# Tuning a nanobody against a ParB/Sulfiredoxin domain protein

The surface this nanobody covers combines a helix, neighboring strands and loops, with acidic and polar side chains set among hydrophobic ones. It belongs to the target, a ParB/Sulfiredoxin domain-containing protein from Bacillaceae. All structures and binding outcomes here are computed by a model, not measured.

Target sequence: MKLMKLSPAFKPCQPVEGEEVFANGVIRWNISKMQEYIDAHPEEIEFKQMEMKLLTNEYTNIDLDHVPTVDLSTPIILVEFNPKIQDHLIDGRHRVTRARELGVTTLPAYKLTRDQHILFLASQTGYEAYVRYWNEKARNWYEDERKR

Starting nanobody: DVQLVESGGGSVQAGGSLRLSCAASGKLDGRYALGWFRQAPGKEREGVAAGVLFIDVTYYADSVKGRFTVSLDNAENTVYLQMNSLKPEDTALYYCAALRLTFRFRLSESEVAYWGQGTQVTVSS

Modelled complex:
Amino acid sequence: MKLMKLSPAFKPCQPVEGEEVFANGVIRWNISKMQEYIDAHPEEIEFKQMEMKLLTNEYTNIDLDHVPTVDLSTPIILVEFNPKIQDHLIDGRHRVTRARELGVTTLPAYKLTRDQHILFLASQTGYEAYVRYWNEKARNWYEDERKR
Amino acid sequence: DVQLVESGGGSVQAGGSLRLSCAASGKLDGRYALGWFRQAPGKEREGVAAGVLFIDVTYYADSVKGRFTVSLDNAENTVYLQMNSLKPEDTALYYCAALRLTFRFRLSESEVAYWGQGTQVTVSS
């Protein structure tokens, strides 16, 4: 995994009212714009049937009233989150919850690379924090490989 | 690429039934729903029904709800359309289609990646 360098060309994908956001601390992604990007470039984005048992995300803030209403045909979104977590669920937690309730073992998924999903970071501060986060995880990954 | 081969069209009297099938060949990587469109003479082609492989999710146009049933054989990559209580206004050329899965599921020509050649359904009064 290559370390990241800050790009002076980065432009924040600031959400507007009504747009959905995924947040991990100060690092926020504009999910609505990510969905628009995928819909505009579907053959350029990796697609997979994602096995529910392989998802490692812990899901919080599940709206139980929303879970029965989801459409399982809507693809979930996975991202290369760090060098060790290559299928990180960033959109579709209610669909995964519903699928598990129903015993559905796979869901349609689009997977974004690191270079694809960073385009949707919502702020300069979040982008800089993500670069530091990735590089910390990449260095730890090198340390683990060296001990083998 | 995906190839779609329809069968099962024909003529039937009003109130009758027909079953259409469509076998998909080539590489289906799971990014497509399989479904049906129809075009009556002088009309725009319209979505009829669709199903998503490996998931029990289906969509129907309002005009066919309760009369038509879409089903899938995931092992054979085959979609079926069971058409019951047929009416003369159901007369059309029926096309099998592979539709891209999007963040809003809709049965629209704009989402179709691959078309079959069509099979005629004729419903007489």
């Amino acid at each position: 995994m290559k370390l990241m360098k800050l790009s002076p060309a980065f432009k924040p994908c600031q959400p507007v009212e009504g747009e959905e956001v995924f947040a991990n601390g100060v690092i926020r992604w504009n999910i609505s714009k990510m969905q628009e990007y995928i819909d505009a470039h579907p053959e350029e984005i990796e697609f997979k049937q994602m096995e529910m048992k392989l998802l490692t995300n812990e899901y919080t803030n599940i709206d139980l009233d929303h879970v029965p209403t989801v459409d399982l045909s809507t693809p979930i979104i996975l991202v290369e989150f760090n060098p060790k977590i290559q299928d990180h669920l960033i959109d579709g937690r209610h669909r995964v919850t519903r699928a598990r309730e129903l015993g559905v073992t796979t869901l349609p998924a689009y997977k974004l690379t690191r270079d694809q999903h960073i385009l949707f970071l919502a702020s300069q501060t979040g982008y800089e924090a993500y670069v530091r986060y990735w590089n910390e995880k990449a260095r730890n990954w090198y340390e683990d490989e060296r001990k083998r | 690429d995906v190839q779609l081969v329809e069968s099962g069209g024909g003529s039937v009297q009003a109130g009758g039934s027909l079953r259409l099938s469509c076998a998909a060949s080539g590489k289906l990587d799971g990014r497509y729903a399989l479904g049906w469109f129809r075009q009556a003479p002088g009309k725009e082609r319209e979505g009829v029904a669709a199903g998503v492989l490996f998931i029990d999710v289906t969509y129907y146009a309002d005009s066919v709800k309760g009369r038509f049933t879409v089903s899938l054989d995931n092992a054979e990559n085959t979609v079926y359309l069971q058409m019951n209580s047929l009416k003369p206004e159901d007369t059309a050329l029926y096309y099998c289609a592979a539709l891209r899965l999007t963040f809003r599921f809709r049965l629209s020509e704009s989402e179709v990646a691959y078309w079959g050649q069509g099979t005629q359904v004729t419903v007489s009064s």

Numbering is sequential along each chain and follows no antibody scheme. Every mutation is in the binder, and each trial is compared with the parent sequence, the best design so far.

## Trial 1: D29->Q and F105->L

In CDR1, D29 grazes target F47, while F105 in CDR3 has no lasting target contact. What happens when they become glutamine and leucine?

Prediction: The variant is predicted to bind far worse, with no reliable placement on the target. Such sparse contacts do not explain the drop.

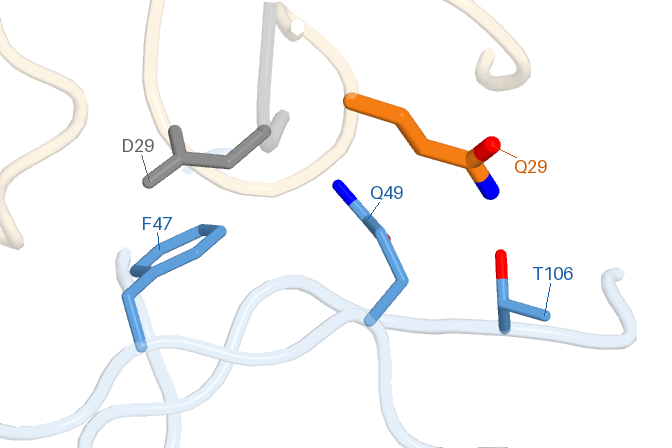
D29->Q overlaid on the parent pose near target F47, Q49 and T106, with the old side chain gray, the new one orange and target residues blue. These views use one predicted model apiece and draw its polar contacts as dashes; the discussion ignores those that don't recur across predictions.

## Trial 2: R31->Q and T102->V

R31 in CDR1 hydrogen-bonds to the backbone of target P42 and lies against target F47; T102 in CDR3 touches target D39. How do glutamine and valine compare?

Prediction: Far worse binding is predicted, and the pose is uncertain. Glutamine may lack arginine's reach, while valine removes a hydroxyl beside an acidic residue. Either could be responsible.

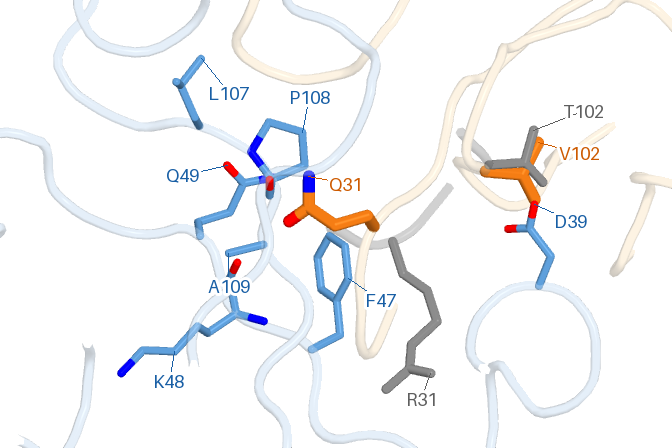
R31->Q and T102->V overlaid on the parent pose near target D39, F47 and Q49.

## Trial 3: R31->H and F103->K

F103 in CDR3 nestles among target Q35, I38, P75, I77 and Y110, and binder R31 spans target P42 and F47. What follows from histidine at 31 and lysine at 103?

Prediction: This pair is predicted to bind much worse, and no dependable complex emerges. Lysine would bring a charge into a largely hydrophobic pocket, and histidine may fall short of the target backbone.

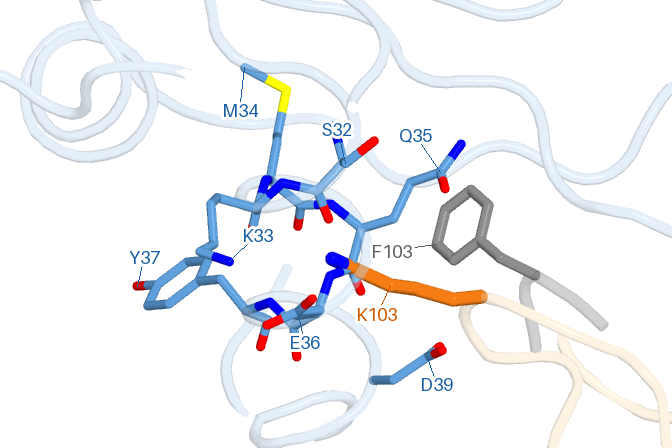
F103->K overlaid on the parent pose near target Q35, E36 and D39.

## Trial 4: L101->M and F103->R

L101 in CDR3 rests on target P108, while binder F103 fills the pocket around target I38 and I77. What if they become methionine and arginine?

Prediction: Modelled binding is far worse, without a settled pose. Like lysine, arginine probably suits this pocket poorly, though methionine's share cannot be separated.

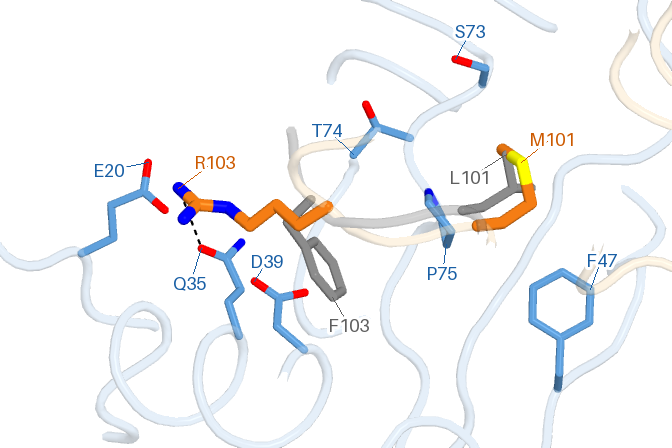
L101->M and F103->R with target Q35, D39, F47 and P75.

## Trial 5: V52->L and F54->Y

In CDR2, V52 touches target S73 and F54 only brushes target T106. What do a larger aliphatic side chain and a ring hydroxyl do?

Prediction: The design is predicted to bind better, and both mutations carry forward. L52 still meets target S73, and Y54 now lies against target Q49. Binder L101 gains contact with target F47, while binder I55 loses target L72. Tyrosine's polar edge may suit the glutamine, but neither mutation is tested alone.

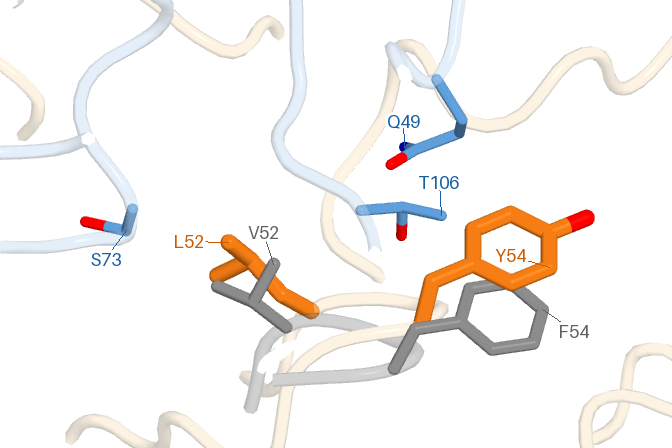
V52->L and F54->Y with target Q49, S73 and T106.

## Trial 6: G30->S and L53->E

G30 in CDR1 skims target F47 and Q49, and L53 in CDR2 makes no consistent contact. How do serine and glutamate fare?

Prediction: They are predicted to bind far worse, leaving the binder's position unresolved. The loop may need glycine's flexibility, or an added negative charge may be unwelcome near the target's acidic residues.

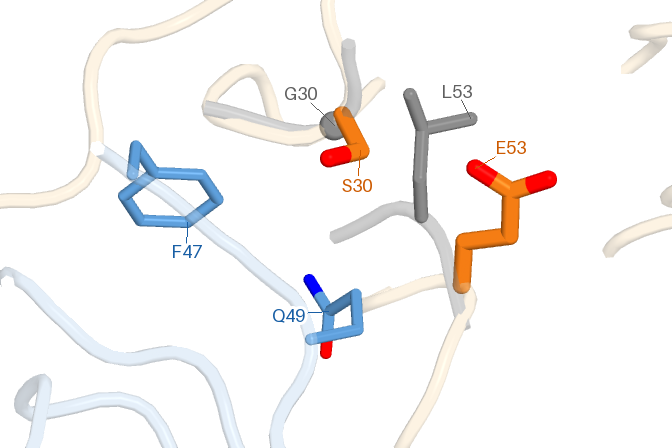
G30->S and L53->E with target F47 and Q49.

## Trial 7: L53->R and Y59->F

Y59 in CDR2 hydrogen-bonds to target D71 and S73 and leans on the latter; binder L53 has no regular partner. What comes of arginine at 53 and phenylalanine at 59?

Prediction: Better binding is predicted, making this the parent sequence. F59 stays against target S73 without the hydrogen bonds, which therefore seem dispensable. R53 finds no lasting contact, and binder L101 loses target F47. The contacts do not explain the gain, though arginine might attract the acidic surface from a distance.

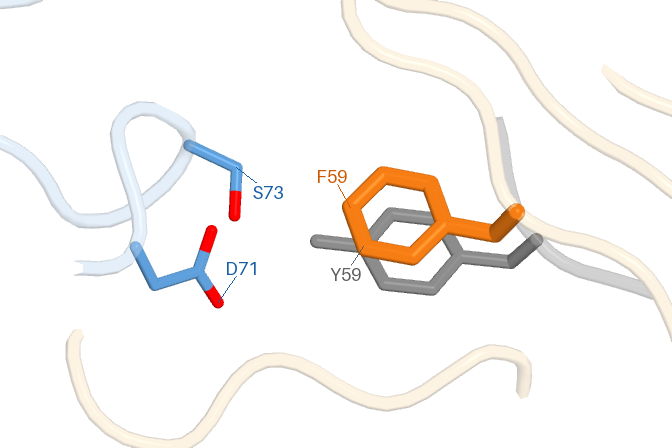
Y59->F with target D71 and S73.

## Trial 8: G30->L and Y54->W

Binder G30 lightly touches target F47 and Q49, and binder Y54 rests on that same glutamine. What is the effect of enlarging both?

Prediction: The bulkier variant is predicted to bind far worse. L30 makes a backbone hydrogen bond with target Q49 and contacts target Q49, T106 and P108, while W54 meets target L72, S73, L107 and P108. Binder R31, however, loses a hydrogen bond it has in the parent sequence, to the backbone of target I45. The added bulk may displace CDR1, so more contacts need not mean a better fit.

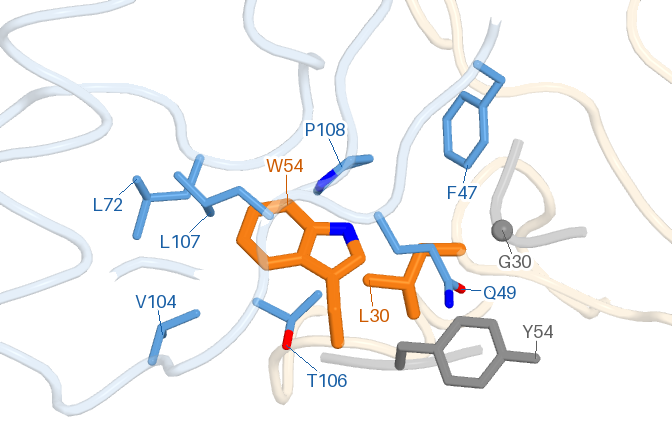
G30->L and Y54->W with target Q49, L72, T106, L107 and P108.

## Trial 9: R31->L and Y32->N

Binder R31 hydrogen-bonds to the backbone of target P42 and I45 and lies on target F47. Its neighbor Y32 grazes target E43. How does CDR1 respond to leucine and asparagine?

Prediction: Binding is expected to be much worse, and no trustworthy pose appears. Leucine's side chain cannot donate hydrogen bonds, a plausible cause, although losing the tyrosine ring may also unsettle the loop.

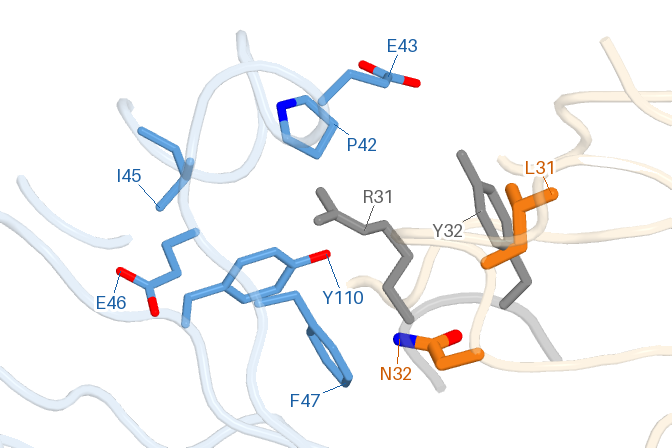
R31->L and Y32->N overlaid on the parent pose near target P42, E43, I45 and F47.

## Trial 10: I55->T and T102->E

In the current parent sequence, I55 in CDR2 contacts target L72 and V104, and binder T102 sits against target D39. What do threonine and glutamate bring?

Prediction: With these, the nanobody is predicted to bind far worse and has no clear placement. Threonine offers less hydrophobic surface to two aliphatic partners, and glutamate may repel target D39.

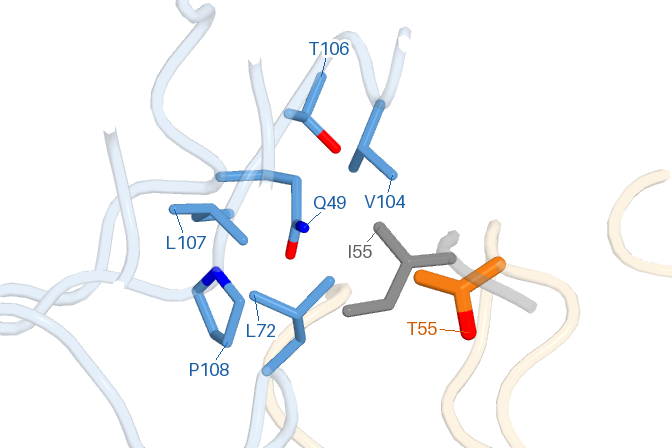
I55->T overlaid on the parent pose near target L72, V104 and T106.

## Trial 11: R31->Y and L52->P

Binder R31 engages target P42, I45 and F47, while binder L52 touches target S73. What if tyrosine and proline take their places?

Prediction: The computed result is far worse binding, with the complex poorly defined. Tyrosine probably cannot reproduce arginine's hydrogen bonds, and proline may distort the CDR2 backbone.

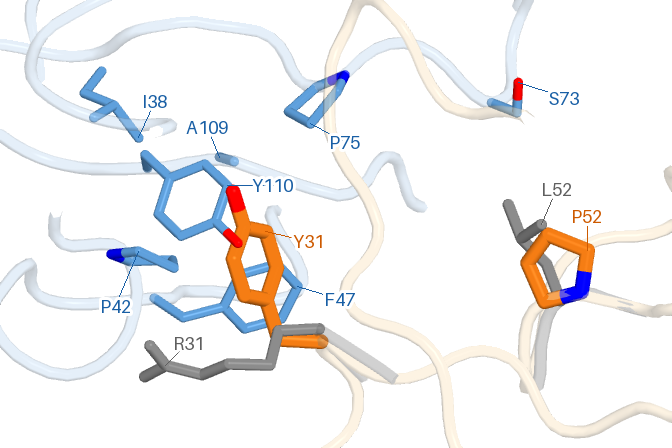
R31->Y and L52->P overlaid on the parent pose near target P42, F47 and S73.

## Trial 12: F59->L and F103->L

Binder F59 leans on target S73. Binder F103 occupies its pocket, where it now also touches target D39 and shares a backbone hydrogen bond with it. How does leucine do at both positions?

Prediction: This version is predicted to bind far worse and lacks a convincing pose. Leucine is still hydrophobic, so the size or flatness of a ring seems to matter in at least one position.

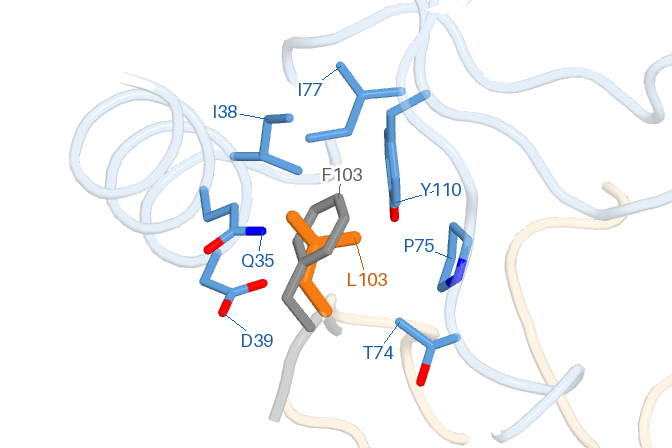
F103->L with target Q35, I38, D39, P75, I77 and Y110.

## Trial 13: L52->V and E111->H

Binder L52 contacts target S73, while E111 in CDR3 has no stable target partner. What results from restoring valine at 52 and placing histidine at 111?

Prediction: The variant is predicted to bind better, and both mutations join the parent sequence. V52 only brushes target S73, and H111 makes no lasting contact. Binder R31 loses its hydrogen bond to target I45, and binder R100 its salt bridge with target E43. These losses do not account for the improvement; removing a negative charge might contribute.

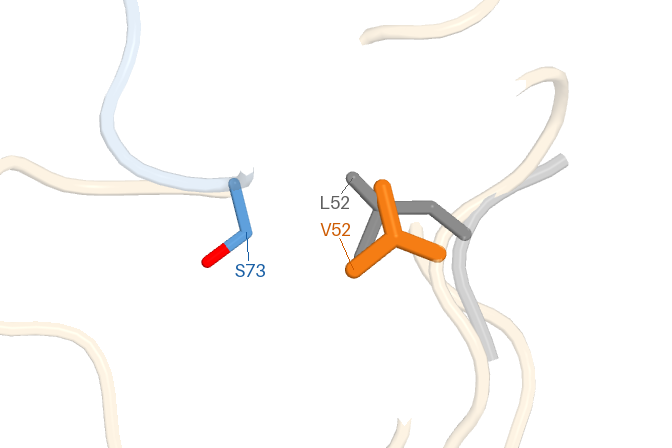
L52->V with target S73.

## Trial 14: G30->R and T102->R

Binder G30 skims target F47, Q49 and P108, and binder T102 adjoins target D39. What does arginine do at each site?

Prediction: Far worse binding is predicted, with no reliable arrangement of the two proteins. Both sites may be too cramped for arginine, even with an acidic partner nearby.

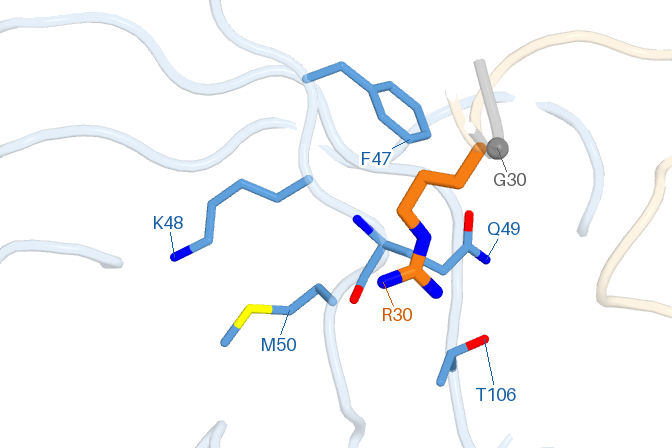
G30->R overlaid on the parent pose near target F47, Q49 and T106.

## Trial 15: Y54->M and V57->L

In CDR2, Y54 lies against target Q49 and V57 against target S73. How do methionine and leucine perform there?

Prediction: The pair is predicted to bind much worse, and its pose remains in doubt. Flexible methionine may be a poor substitute for tyrosine's ring, or leucine may crowd the target loop.

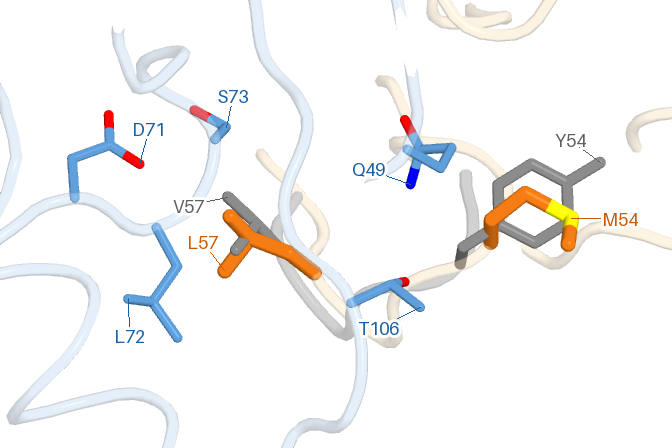
Y54->M and V57->L with target Q49, L72 and S73.

## Trial 16: R31->I and R100->F

Binder R31 hydrogen-bonds to the backbone of target P42 and touches target F47, while R100 in CDR3 rests on the same proline. What happens when both turn hydrophobic?

Prediction: The nanobody is predicted to bind far worse, with no well-defined pose. Isoleucine cannot keep the side-chain hydrogen bond, and removing two positive charges may also reduce attraction to this surface.

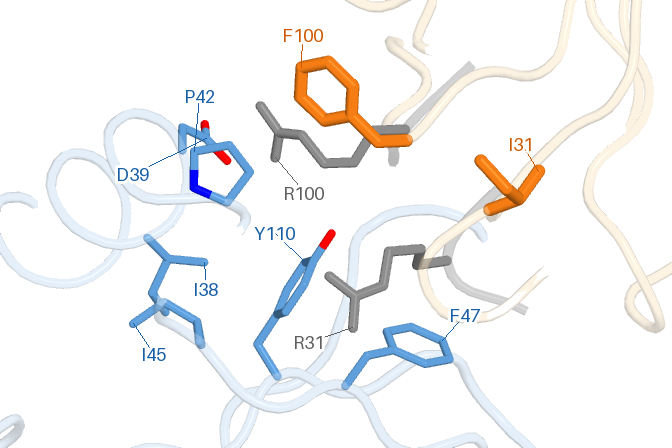
R31->I and R100->F overlaid on the parent pose near target D39, P42 and F47.

## The resulting design

The best design comes from trial 13 and is predicted to bind far better than the starting nanobody, with a confidently modelled interface. It carries L53->R, F54->Y, Y59->F and E111->H, with position 52 back at its original valine.

Final sequence: DVQLVESGGGSVQAGGSLRLSCAASGKLDGRYALGWFRQAPGKEREGVAAGVRYIDVTFYADSVKGRFTVSLDNAENTVYLQMNSLKPEDTALYYCAALRLTFRFRLSESHVAYWGQGTQVTVSS

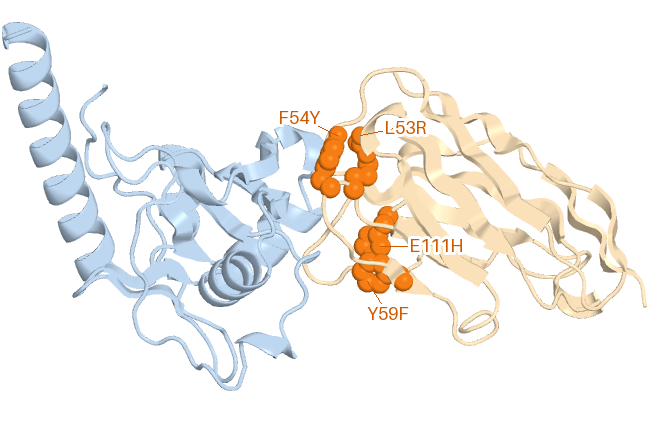
The whole final complex, with the target pale blue, the binder pale orange and side chains that differ from the start as orange spheres.

## What does this target want from a binder?

Because the mutations come in pairs, each position's preference is an inference. The predictions favor phenylalanine at binder position 103, in the pocket formed by target Q35, I38, D39, P75, I77 and Y110. They also favor arginine at binder position 31, which reaches the backbone of target P42 and lies on target F47. Every variant replacing either is predicted to bind far worse.

Around these anchors, the predictions favor glycine at binder position 30 and small, polar T102 beside target D39. Binder L101 supplies a hydrophobic side chain for target P75 and P108, plus a backbone hydrogen bond with target Y110, and binder R100 covers target P42. In CDR2, the favored arrangement puts Y54 against target Q49, hydrophobic I55 against target L72, and binder V57 and F59 against target S73.

Away from direct contacts, at binder positions 53 and 111, the predictions lean toward a more positive net charge. They disfavor charged or smaller residues at 103, added bulk at 30, long charged side chains at 102, tryptophan or methionine at 54, and proline at 52.